Engineer: Which surface of the target, a bacterial plasmid stabilization system protein, does this antibody Fv cover?

Target: MGYKLRWSDESVKNLEDILDDIKFKWTDKEVDNFKSKLSHQLDLIVQNPYMFPVSTIKNGLRKAVLSKQTTIFYQIIDDIVYLTYLHINKKDIDKIK

Starting design: VH: QVQLQQSGPRLVRPSQTLSLTCAISGDSISSNYVAWSWIRQSPSRGLEWLGRTLYKPKWENEYAVSVKSRITVNPDTSRNQFTLQLNSVTPEDTALYYCARIGPGLGDFGKGYWGQGTLVTVSS VL: QSALTQPASVSGSPGQSITISCTGTSSDIEDLNAVTWYQQHPDKAPKVLLYYVALRESGVSSRFSGSKSGNTASLTISGLQAEDQADYHCSSLDSNDLIVFGGGTKLTVL

This is the structural model for those sequences.
Amino acid sequence: MGYKLRWSDESVKNLEDILDDIKFKWTDKEVDNFKSKLSHQLDLIVQNPYMFPVSTIKNGLRKAVLSKQTTIFYQIIDDIVYLTYLHINKKDIDKIK
Amino acid sequence: QVQLQQSGPRLVRPSQTLSLTCAISGDSISSNYVAWSWIRQSPSRGLEWLGRTLYKPKWENEYAVSVKSRITVNPDTSRNQFTLQLNSVTPEDTALYYCARIGPGLGDFGKGYWGQGTLVTVSS
Amino acid sequence: QSALTQPASVSGSPGQSITISCTGTSSDIEDLNAVTWYQQHPDKAPKVLLYYVALRESGVSSRFSGSKSGNTASLTISGLQAEDQADYHCSSLDSNDLIVFGGGTKLTVL
């Protein structure tokens, strides 16, 4: 069964904020590196969405750690992997390299 | 710098197969999670995404429903290029054809490189 | 027929702001967060301006901004300039994750 990826309004806003923060503090190279890591992790989630642990924050919410700085939160709804938000630790963005 | 260079015939007779090639420079066709797509454009239909090939340790293809029965997109890693084959063409397949590095790839974040376009006419 | 509806044309004067809409039908377009905007000058291939509604591609002027409300995404061009005269296209994903383009909008700068 193939899963589809969908972004919540919150997760799109989170992505925008993350990319702006990286570009402000670093360069386009670090932005591209982040996009590549995110793409790879989203592919892993979509291929096997149940392999990542449930979050203690909410029932049905799962989390996939992308890096020390970034965690992806999502739900599984039928055949949809629904990205609910992206969390970034702003103190660690200076260490994103 | 990524560049996509198209080649192929510009005139194809009805019922035959339209074949186009897109050569890639400045990037590898086997780049992980990068979709290599074919799009066409006509006055009556606007832009129409046709399909793509995507490498994620193995090649996976997706095609638009409107052409799914007639289309094949093939990667060629040895020549760093990919091809479009559209079978059983009719005059309605007359369009400006583009190859592009865009697609429904997971996490594709707007990076888009397009070929120069090939106007293909389907007529007797 | 496109599942994304755009106005056929829009016009504005230099210095003005204009907005181009991209409206999805409820049955075919369920993820307007995947909306991408393209600019196309005559005899040129389209180029990406914005992706995921509002994220600006590298090298794109901040005069280009995006938003969405309900089932409509919008591209806004502020401080309109003569070189903005072009065709503008939107795309999104249909319910099967396939790319769908809008019909396109011709922007005329008067």
């Amino acid at each position: 069964m193939g899963y589809k990826l969908r972004w919540s309004d919150e997760s799109v806003k989170n992505l925008e904020d993350i990319l702006d923060d990286i570009k402000f503090k670093w360069t386009d190279k670090e932005v591209d590196n982040f996009k590549s890591k995110l793409s790879h992790q989203l592919d892993l989630i979509v291929q096997n969405p149940y392999m990542f642990p449930v979050s203690t924050i909410k029932n049905g919410l799962r989390k996939a750690v992308l890096s020390k700085q970034t965690t992806i939160f999502y739900q599984i709804i039928d055949d949809i992997v629904y990205l609910t938000y992206l969390h970034i630790n702003k103190k660690d963005i200076d260490k994103i390299k | 710098q990524v560049q996509l260079q198209q080649s192929g015939p510009r005139l194809v007779r009805p019922s035959q197969t339209l074949s186009l090639t897109c050569a890639i420079s400045g990037d590898s066709i086997s780049s992980n999670y990068v979709a290599w797509s074919w799009i066409r454009q006509s006055p009556s239909r606007g832009l129409e995404w046709l399909g793509r090939t995507l490498y994620k340790p193995k090649w996976e293809n997706e095609y638009a429903v409107s052409v799914k029965s007639r289309i094949t997109v093939n990667p060629d890693t040895s020549r760093n290029q990919f091809t479009l084959q559209l079978n059983s063409v009719t005059p309605e397949d007359t369009a400006l054809y583009y190859c592009a590095r865009i697609g429904p790839g997971l996490g594709d974040f707007g990076k888009g490189y397009w070929g120069q376009g090939t106007l293909v006419t389907v007529s007797s | 027929q496109s599942a994304l509806t755009q106005p056929a044309s829009v016009s504005g004067s230099p210095g003005q702001s204009i907005t181009i809409s991209c409206t999805g039908t409820s049955s075919d377009i369920e993820d307007l967060n995947a909306v991408t905007w393209y600019q196309q000058h005559p005899d040129k291939a389209p180029k990406v301006l914005l992706y995921y509604v509002a994220l600006r591609e590298s090298g794109v002027s901040s005069r280009f901004s995006g938003s969405k409300s309900g089932n409509t995404a919008s591209l806004t061009i502020s401080g309109l300039q003569a070189e903005d005269q072009a065709d503008y296209h939107c795309s999104s994903l249909d319910s099967n994750d396939l790319i769908v383009f809008g019909g396109g909008t011709k922007l005329t700068v008067l």

Analyst: It covers a strand from Lys4 to Trp7 and helical residues between Asp9 and Gln47. Binder residues are marked heavy or light, and numbering is sequential along each chain. All structures and outcomes here are computed, not measured. Each edit is made on the template, the best design so far.

Engineer: With light p.Asn33Ser, does the binder become less sticky toward the target?

Analyst: Yes, far less sticky, by prediction. In CDR-L1, light Asn33 hydrogen-bonds to target Asp9 and the backbone of target Trp7, and rests against Val12. With serine, no reliable pose emerges. It is probably too short to replace the amide's bonds.

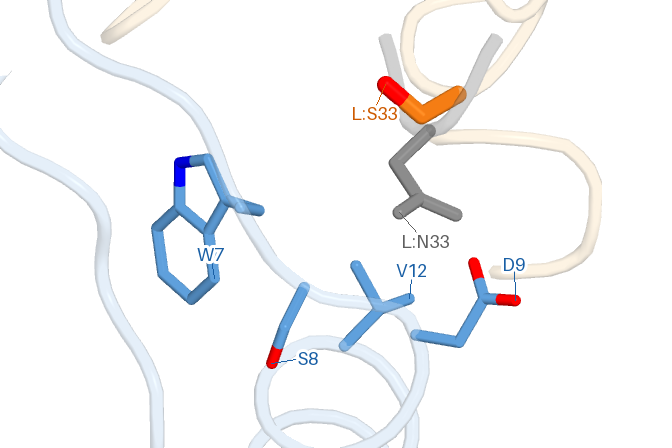
Light p.Asn33Ser, old side chain gray and new orange, with target Trp7, Ser8, Asp9 and Val12 in blue. In every panel, a dashed line is a polar contact in that particular model; the text follows the consensus of the predictions, so the two can differ.

Engineer: Give a verdict on light p.Asn33Glu: tighter, looser, or the same binding?

Analyst: Much looser, as modelled, and the binder's placement is uncertain. Glutamate lacks the amide's hydrogen-bond donor and would bring negative charge near target Asp9, either of which may explain it.

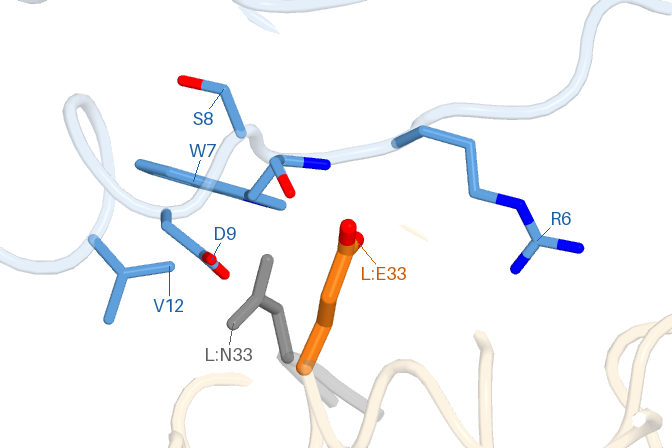
Light p.Asn33Glu with target Arg6, Trp7, Ser8, Asp9 and Val12.

Engineer: Rate light p.Tyr52Val: helps, hurts, or neutral?

Analyst: It hurts predicted binding. Light Tyr52, in CDR-L2, lies against target Trp7 and hydrogen-bonds to it. Valine meets target Val12 instead, and binder contacts with Val46 and Arg6 drop out, though heavy Tyr33 picks up Val46. Holding Trp7 seems to take the ring, its hydroxyl or both.

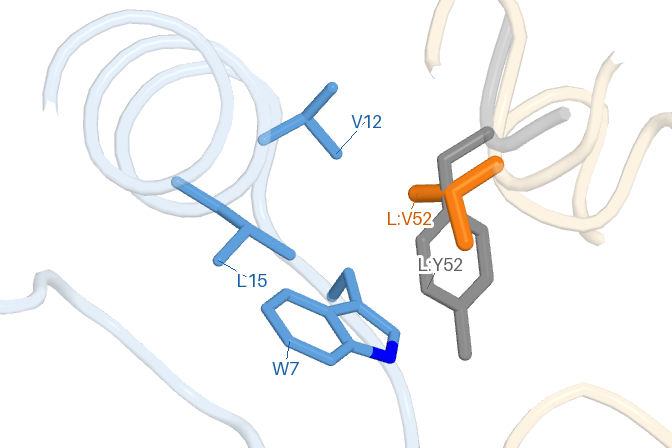
Light p.Tyr52Val with target Trp7, Val12 and Leu15.

Engineer: Does light p.Asn33Ile make the binder less sticky?

Analyst: Yes, less sticky in the prediction. Isoleucine leans on target Arg6 and keeps none of the asparagine's contacts. Light Lys68 also loses its salt bridge to target Asp9, and light Ser95 its backbone bond to Arg6. Again the missing amide looks responsible.

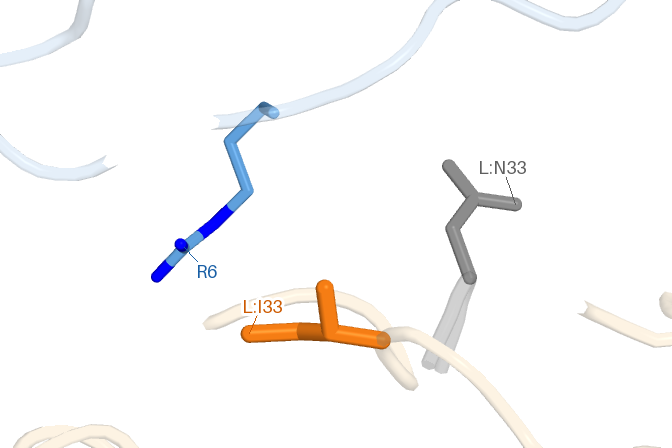
Light p.Asn33Ile with target Arg6, the old binder overlaid on the new pose.

Engineer: Is light p.Leu55Asn tighter, looser, or the same?

Analyst: Far looser, as computed. Light Leu55, in CDR-L2, nestles against Leu15, Glu16 and Leu19 on a target helix. The variant has no dependable pose, and a polar amide presumably suits this largely greasy patch poorly.

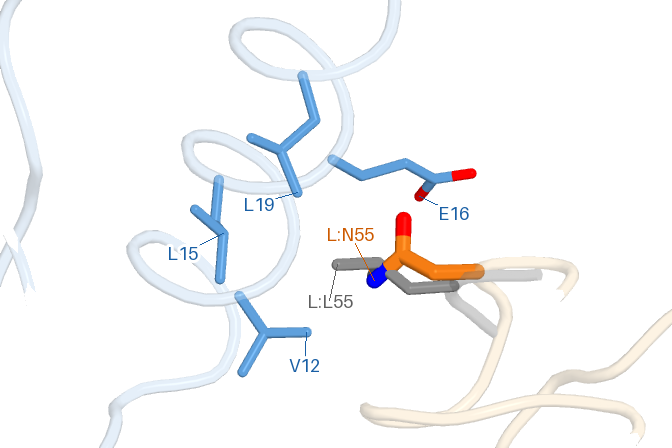
Light p.Leu55Asn overlaid on the earlier pose, with target Val12, Leu15, Glu16 and Leu19.

Engineer: How do you rate light p.Ser95Tyr?

Analyst: Neutral in the prediction, so the template stays. Light Ser95, in CDR-L3, bonds through its backbone to target Lys4 and Arg6, which tyrosine only grazes. New packing may compensate: heavy Tyr33 against target Val46, and light Val53 against target Val12.

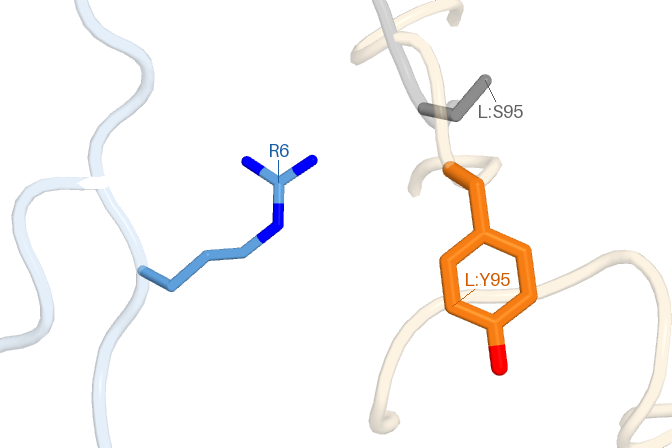
Light p.Ser95Tyr with target Arg6.

Engineer: Is the binder less sticky with light p.Ser58Met?

Analyst: No, about equally sticky, as modelled. Light Ser58, in CDR-L2, hardly reaches target Asp28. Methionine settles against it, but light Ser95 loses its bond to target Arg6. The edit is not kept.

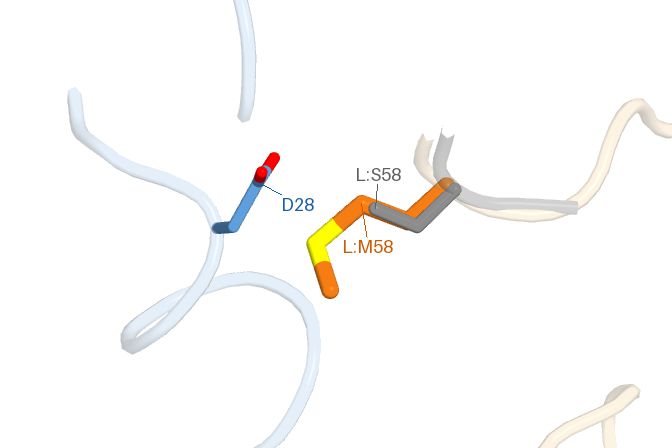
Light p.Ser58Met with target Asp28.

Engineer: What is the verdict on light p.Asn33Phe?

Analyst: Much looser, by prediction, with no trustworthy pose. The ring cannot replace the bonds to target Trp7 and Asp9. Small, acidic, branched and aromatic replacements all lose, suggesting that the site needs both asparagine's size and its bonding pattern.

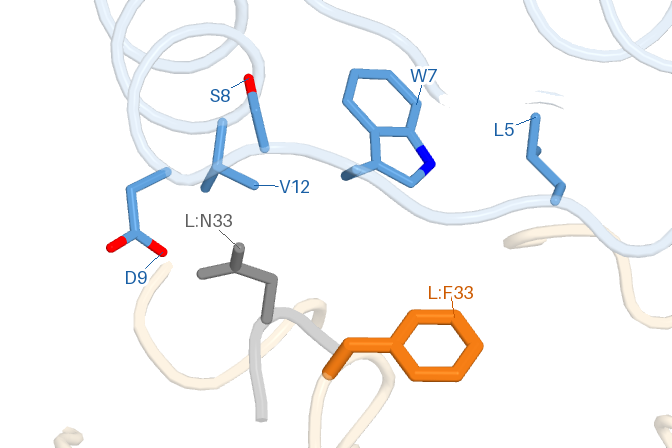
Light p.Asn33Phe with target Leu5, Trp7, Ser8, Asp9 and Val12.

Engineer: Rate heavy p.Leu106Tyr: helps, hurts, or neutral?

Analyst: It helps predicted binding, and this design becomes the template. Heavy Leu106, in CDR-H3, sits against target Leu5 and Val46. Tyrosine keeps both, hydrogen-bonds to the backbone of target Tyr3, and bonds through its own backbone to target Ser39. It seems to preserve the hydrophobic fit while adding polar reach.

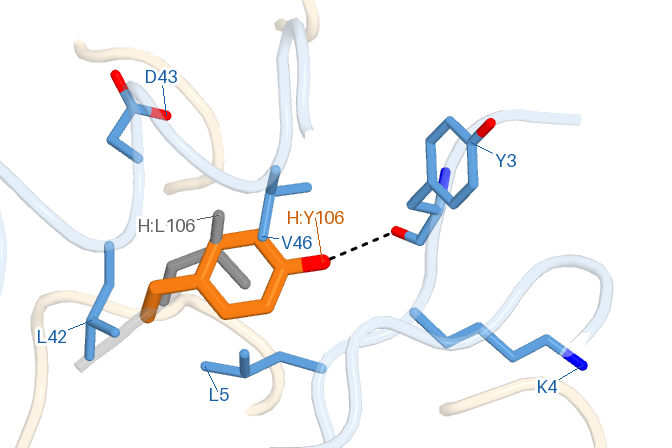
Heavy p.Leu106Tyr with target Tyr3, Lys4, Leu5, Leu42, Asp43 and Val46.

Engineer: With heavy p.Lys111Asn, does the binder become less sticky?

Analyst: Yes, it is computed to be less sticky than the new template. Heavy Lys111, in CDR-H3, forms a salt bridge with target Asp32. The shorter, uncharged asparagine makes no lasting contact. Light Glu30 gains packing against target Arg6, apparently too little to replace the charge pair.

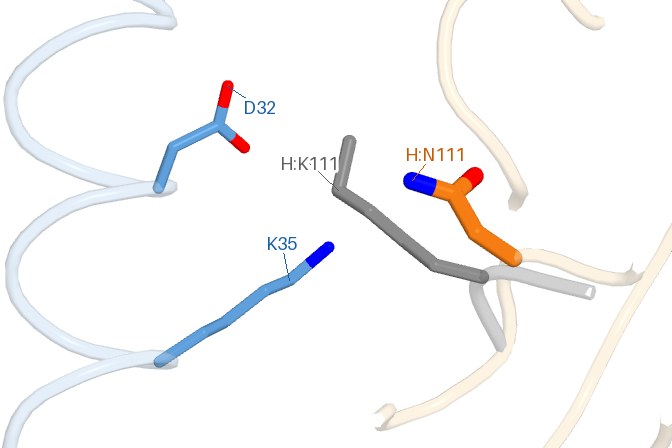
Heavy p.Lys111Asn with target Asp32 and Lys35.

Engineer: Tighter, looser, or the same for light p.Ser58Tyr?

Analyst: Looser, as modelled. Tyrosine lies against target Asp28, which serine only brushes, and light Glu30 gains a salt bridge with target Arg6. These added contacts do not explain the loss.

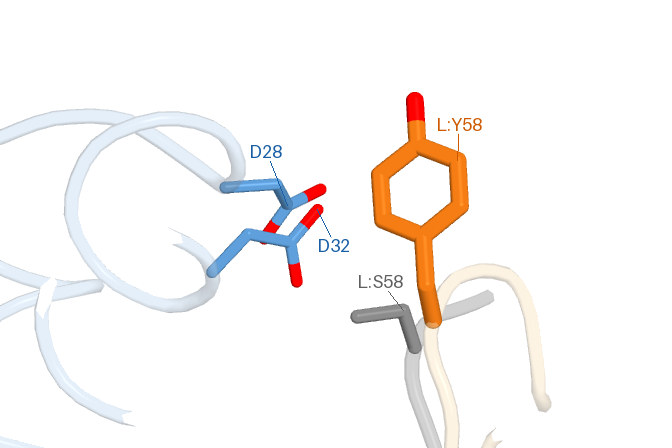
Light p.Ser58Tyr with target Asp28 and Asp32.

Engineer: Does heavy p.Tyr33Ser help, hurt, or neither?

Analyst: Neither, by prediction, and the template stands. Heavy Tyr33, in CDR-H1, covers target Asp43, Val46 and Gln47. Serine trades that packing for a hydrogen bond to Asp43, seemingly an even exchange.

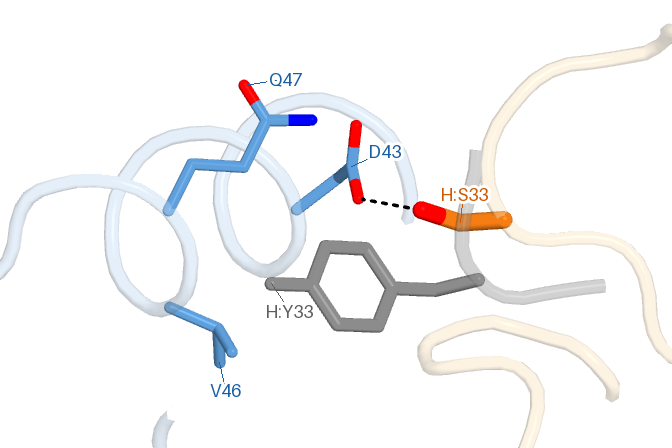
Heavy p.Tyr33Ser with target Asp43, Val46 and Gln47.

Engineer: Does heavy p.Asn32Leu leave the binder less sticky?

Analyst: Yes, less sticky, as computed. Heavy Asn32, in CDR-H1, only skims target Asp43 and Gln47, and leucine has no consistent partner. So small a change in contacts leaves the result unexplained.

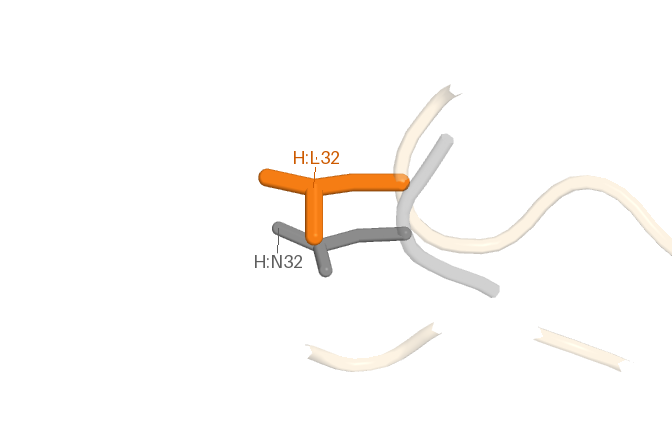
Heavy p.Asn32Leu, the old binder overlaid on the new pose.

Engineer: Give a verdict on heavy p.Tyr106Met.

Analyst: Looser in the prediction, so tyrosine stays. Methionine gives up the bonds to target Tyr3 and Ser39 and the packing against Leu5 and Val46, merely brushing Ser39 and Leu42. Since leucine also reaches Leu5 and Val46, shape probably matters as well as greasiness.

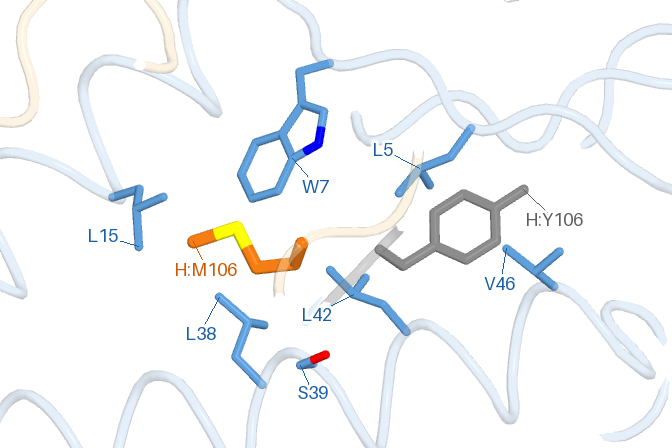
Heavy p.Tyr106Met with target residues including Leu5, Ser39, Leu42 and Val46.

Engineer: How does light p.Leu55Met rate?

Analyst: It hurts modelled binding. Methionine keeps target Leu15 and Glu16 but exchanges Leu19 for Val12. Taken with the asparagine design, this suggests that the patch prefers leucine's branched, nonpolar shape.

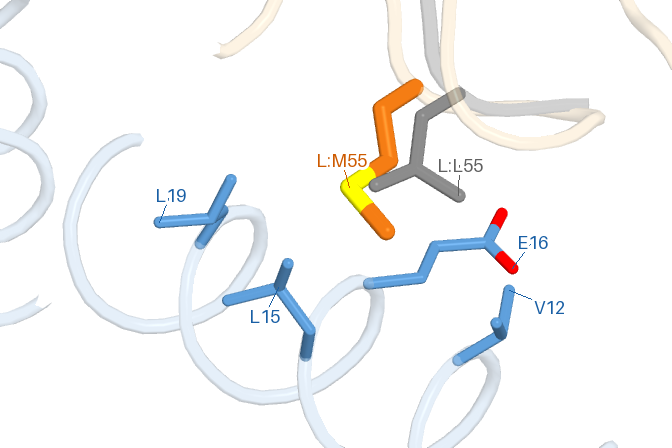
Light p.Leu55Met with target Val12, Leu15, Glu16 and Leu19.

Engineer: With light p.Ala54His, does the binder become less sticky?

Analyst: No, it is predicted to be stickier, and this becomes the template. Light Ala54, in CDR-L2, scarcely meets target Glu16. Histidine lies against target Val12 and Glu16 and hydrogen-bonds to the latter, while light Ser58 gains a bond to target Asp28. The polar ring likely spans a gap that alanine leaves open.

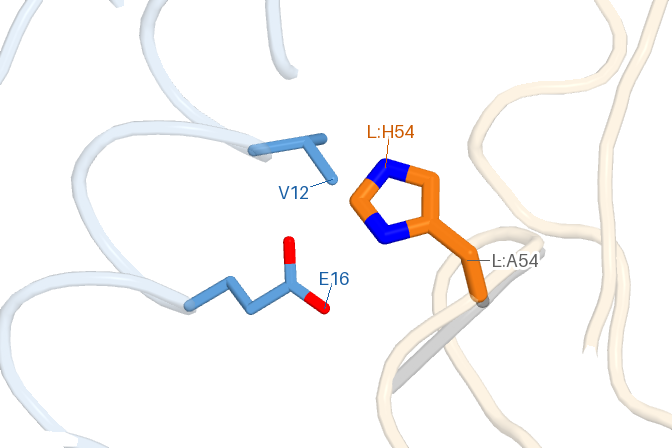
Light p.Ala54His with target Val12 and Glu16.

Engineer: Is light p.Leu32Met tighter, looser, or the same?

Analyst: About the same, as computed, so it is not kept. Neither side chain holds a stable target contact from this CDR-L1 position, although the variant loses the backbone bond from heavy Tyr106 to target Ser39.

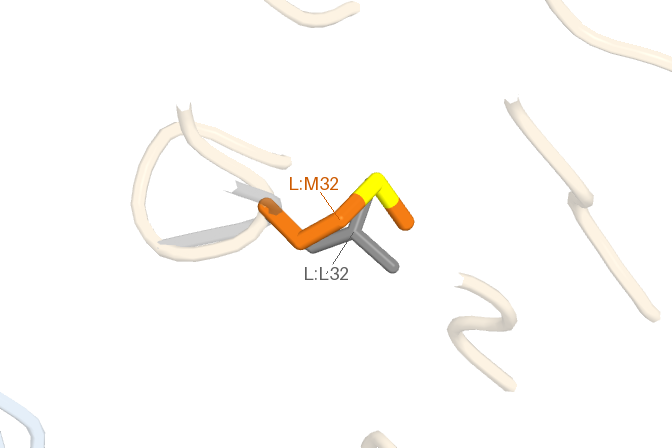
A close-up of light p.Leu32Met.

Engineer: Which design is best overall?

Analyst: The one with heavy p.Leu106Tyr + light p.Ala54His. Its predicted binding is far better than the starting design's, with moderate confidence in the interface.

Final design: VH: QVQLQQSGPRLVRPSQTLSLTCAISGDSISSNYVAWSWIRQSPSRGLEWLGRTLYKPKWENEYAVSVKSRITVNPDTSRNQFTLQLNSVTPEDTALYYCARIGPGYGDFGKGYWGQGTLVTVSS VL: QSALTQPASVSGSPGQSITISCTGTSSDIEDLNAVTWYQQHPDKAPKVLLYYVHLRESGVSSRFSGSKSGNTASLTISGLQAEDQADYHCSSLDSNDLIVFGGGTKLTVL

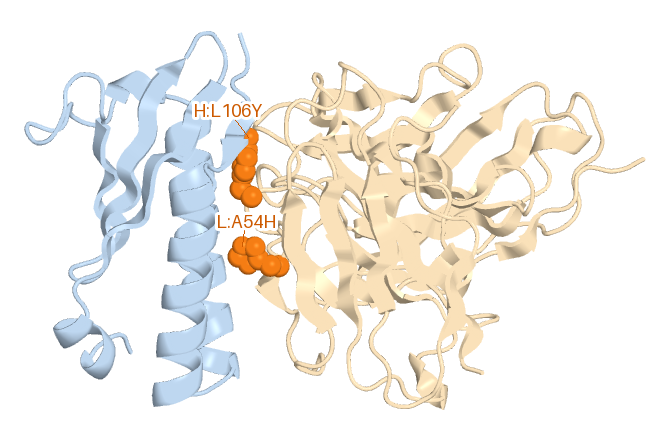
The whole final complex, target pale blue and binder pale orange, with side chains that differ from the start as orange spheres.

Engineer: What does this target want from a binder?

Analyst: On the light chain, the predictions favor the Asn33 amide beside target Trp7 and Asp9, and the Tyr52 ring against target Trp7. Along the helix, they favor a polar ring, light His54, at target Val12 and Glu16, and nonpolar light Leu55 at target Leu15.

On the heavy chain, they favor positive Lys111 opposite target Asp32, and Tyr106 over target Leu5, Leu42 and Val46. That tyrosine's bond to target Tyr3 is absent from the final model, so its packing is the steadier feature. Heavy Phe109 also lies among target Trp7, Leu15 and Leu38, and light Asp97 pairs with target Arg6, though no edit tests either.

Heavy 33, light 32 and light 95 each tolerate the one replacement tried. The predictions disfavor replacing light Asn33 or putting asparagine at light 55 most strongly. They also go against valine at light 52, methionine at light 55 or heavy 106, an uncharged asparagine at heavy 111, leucine at heavy 32, and tyrosine at light 58, despite its extra contacts.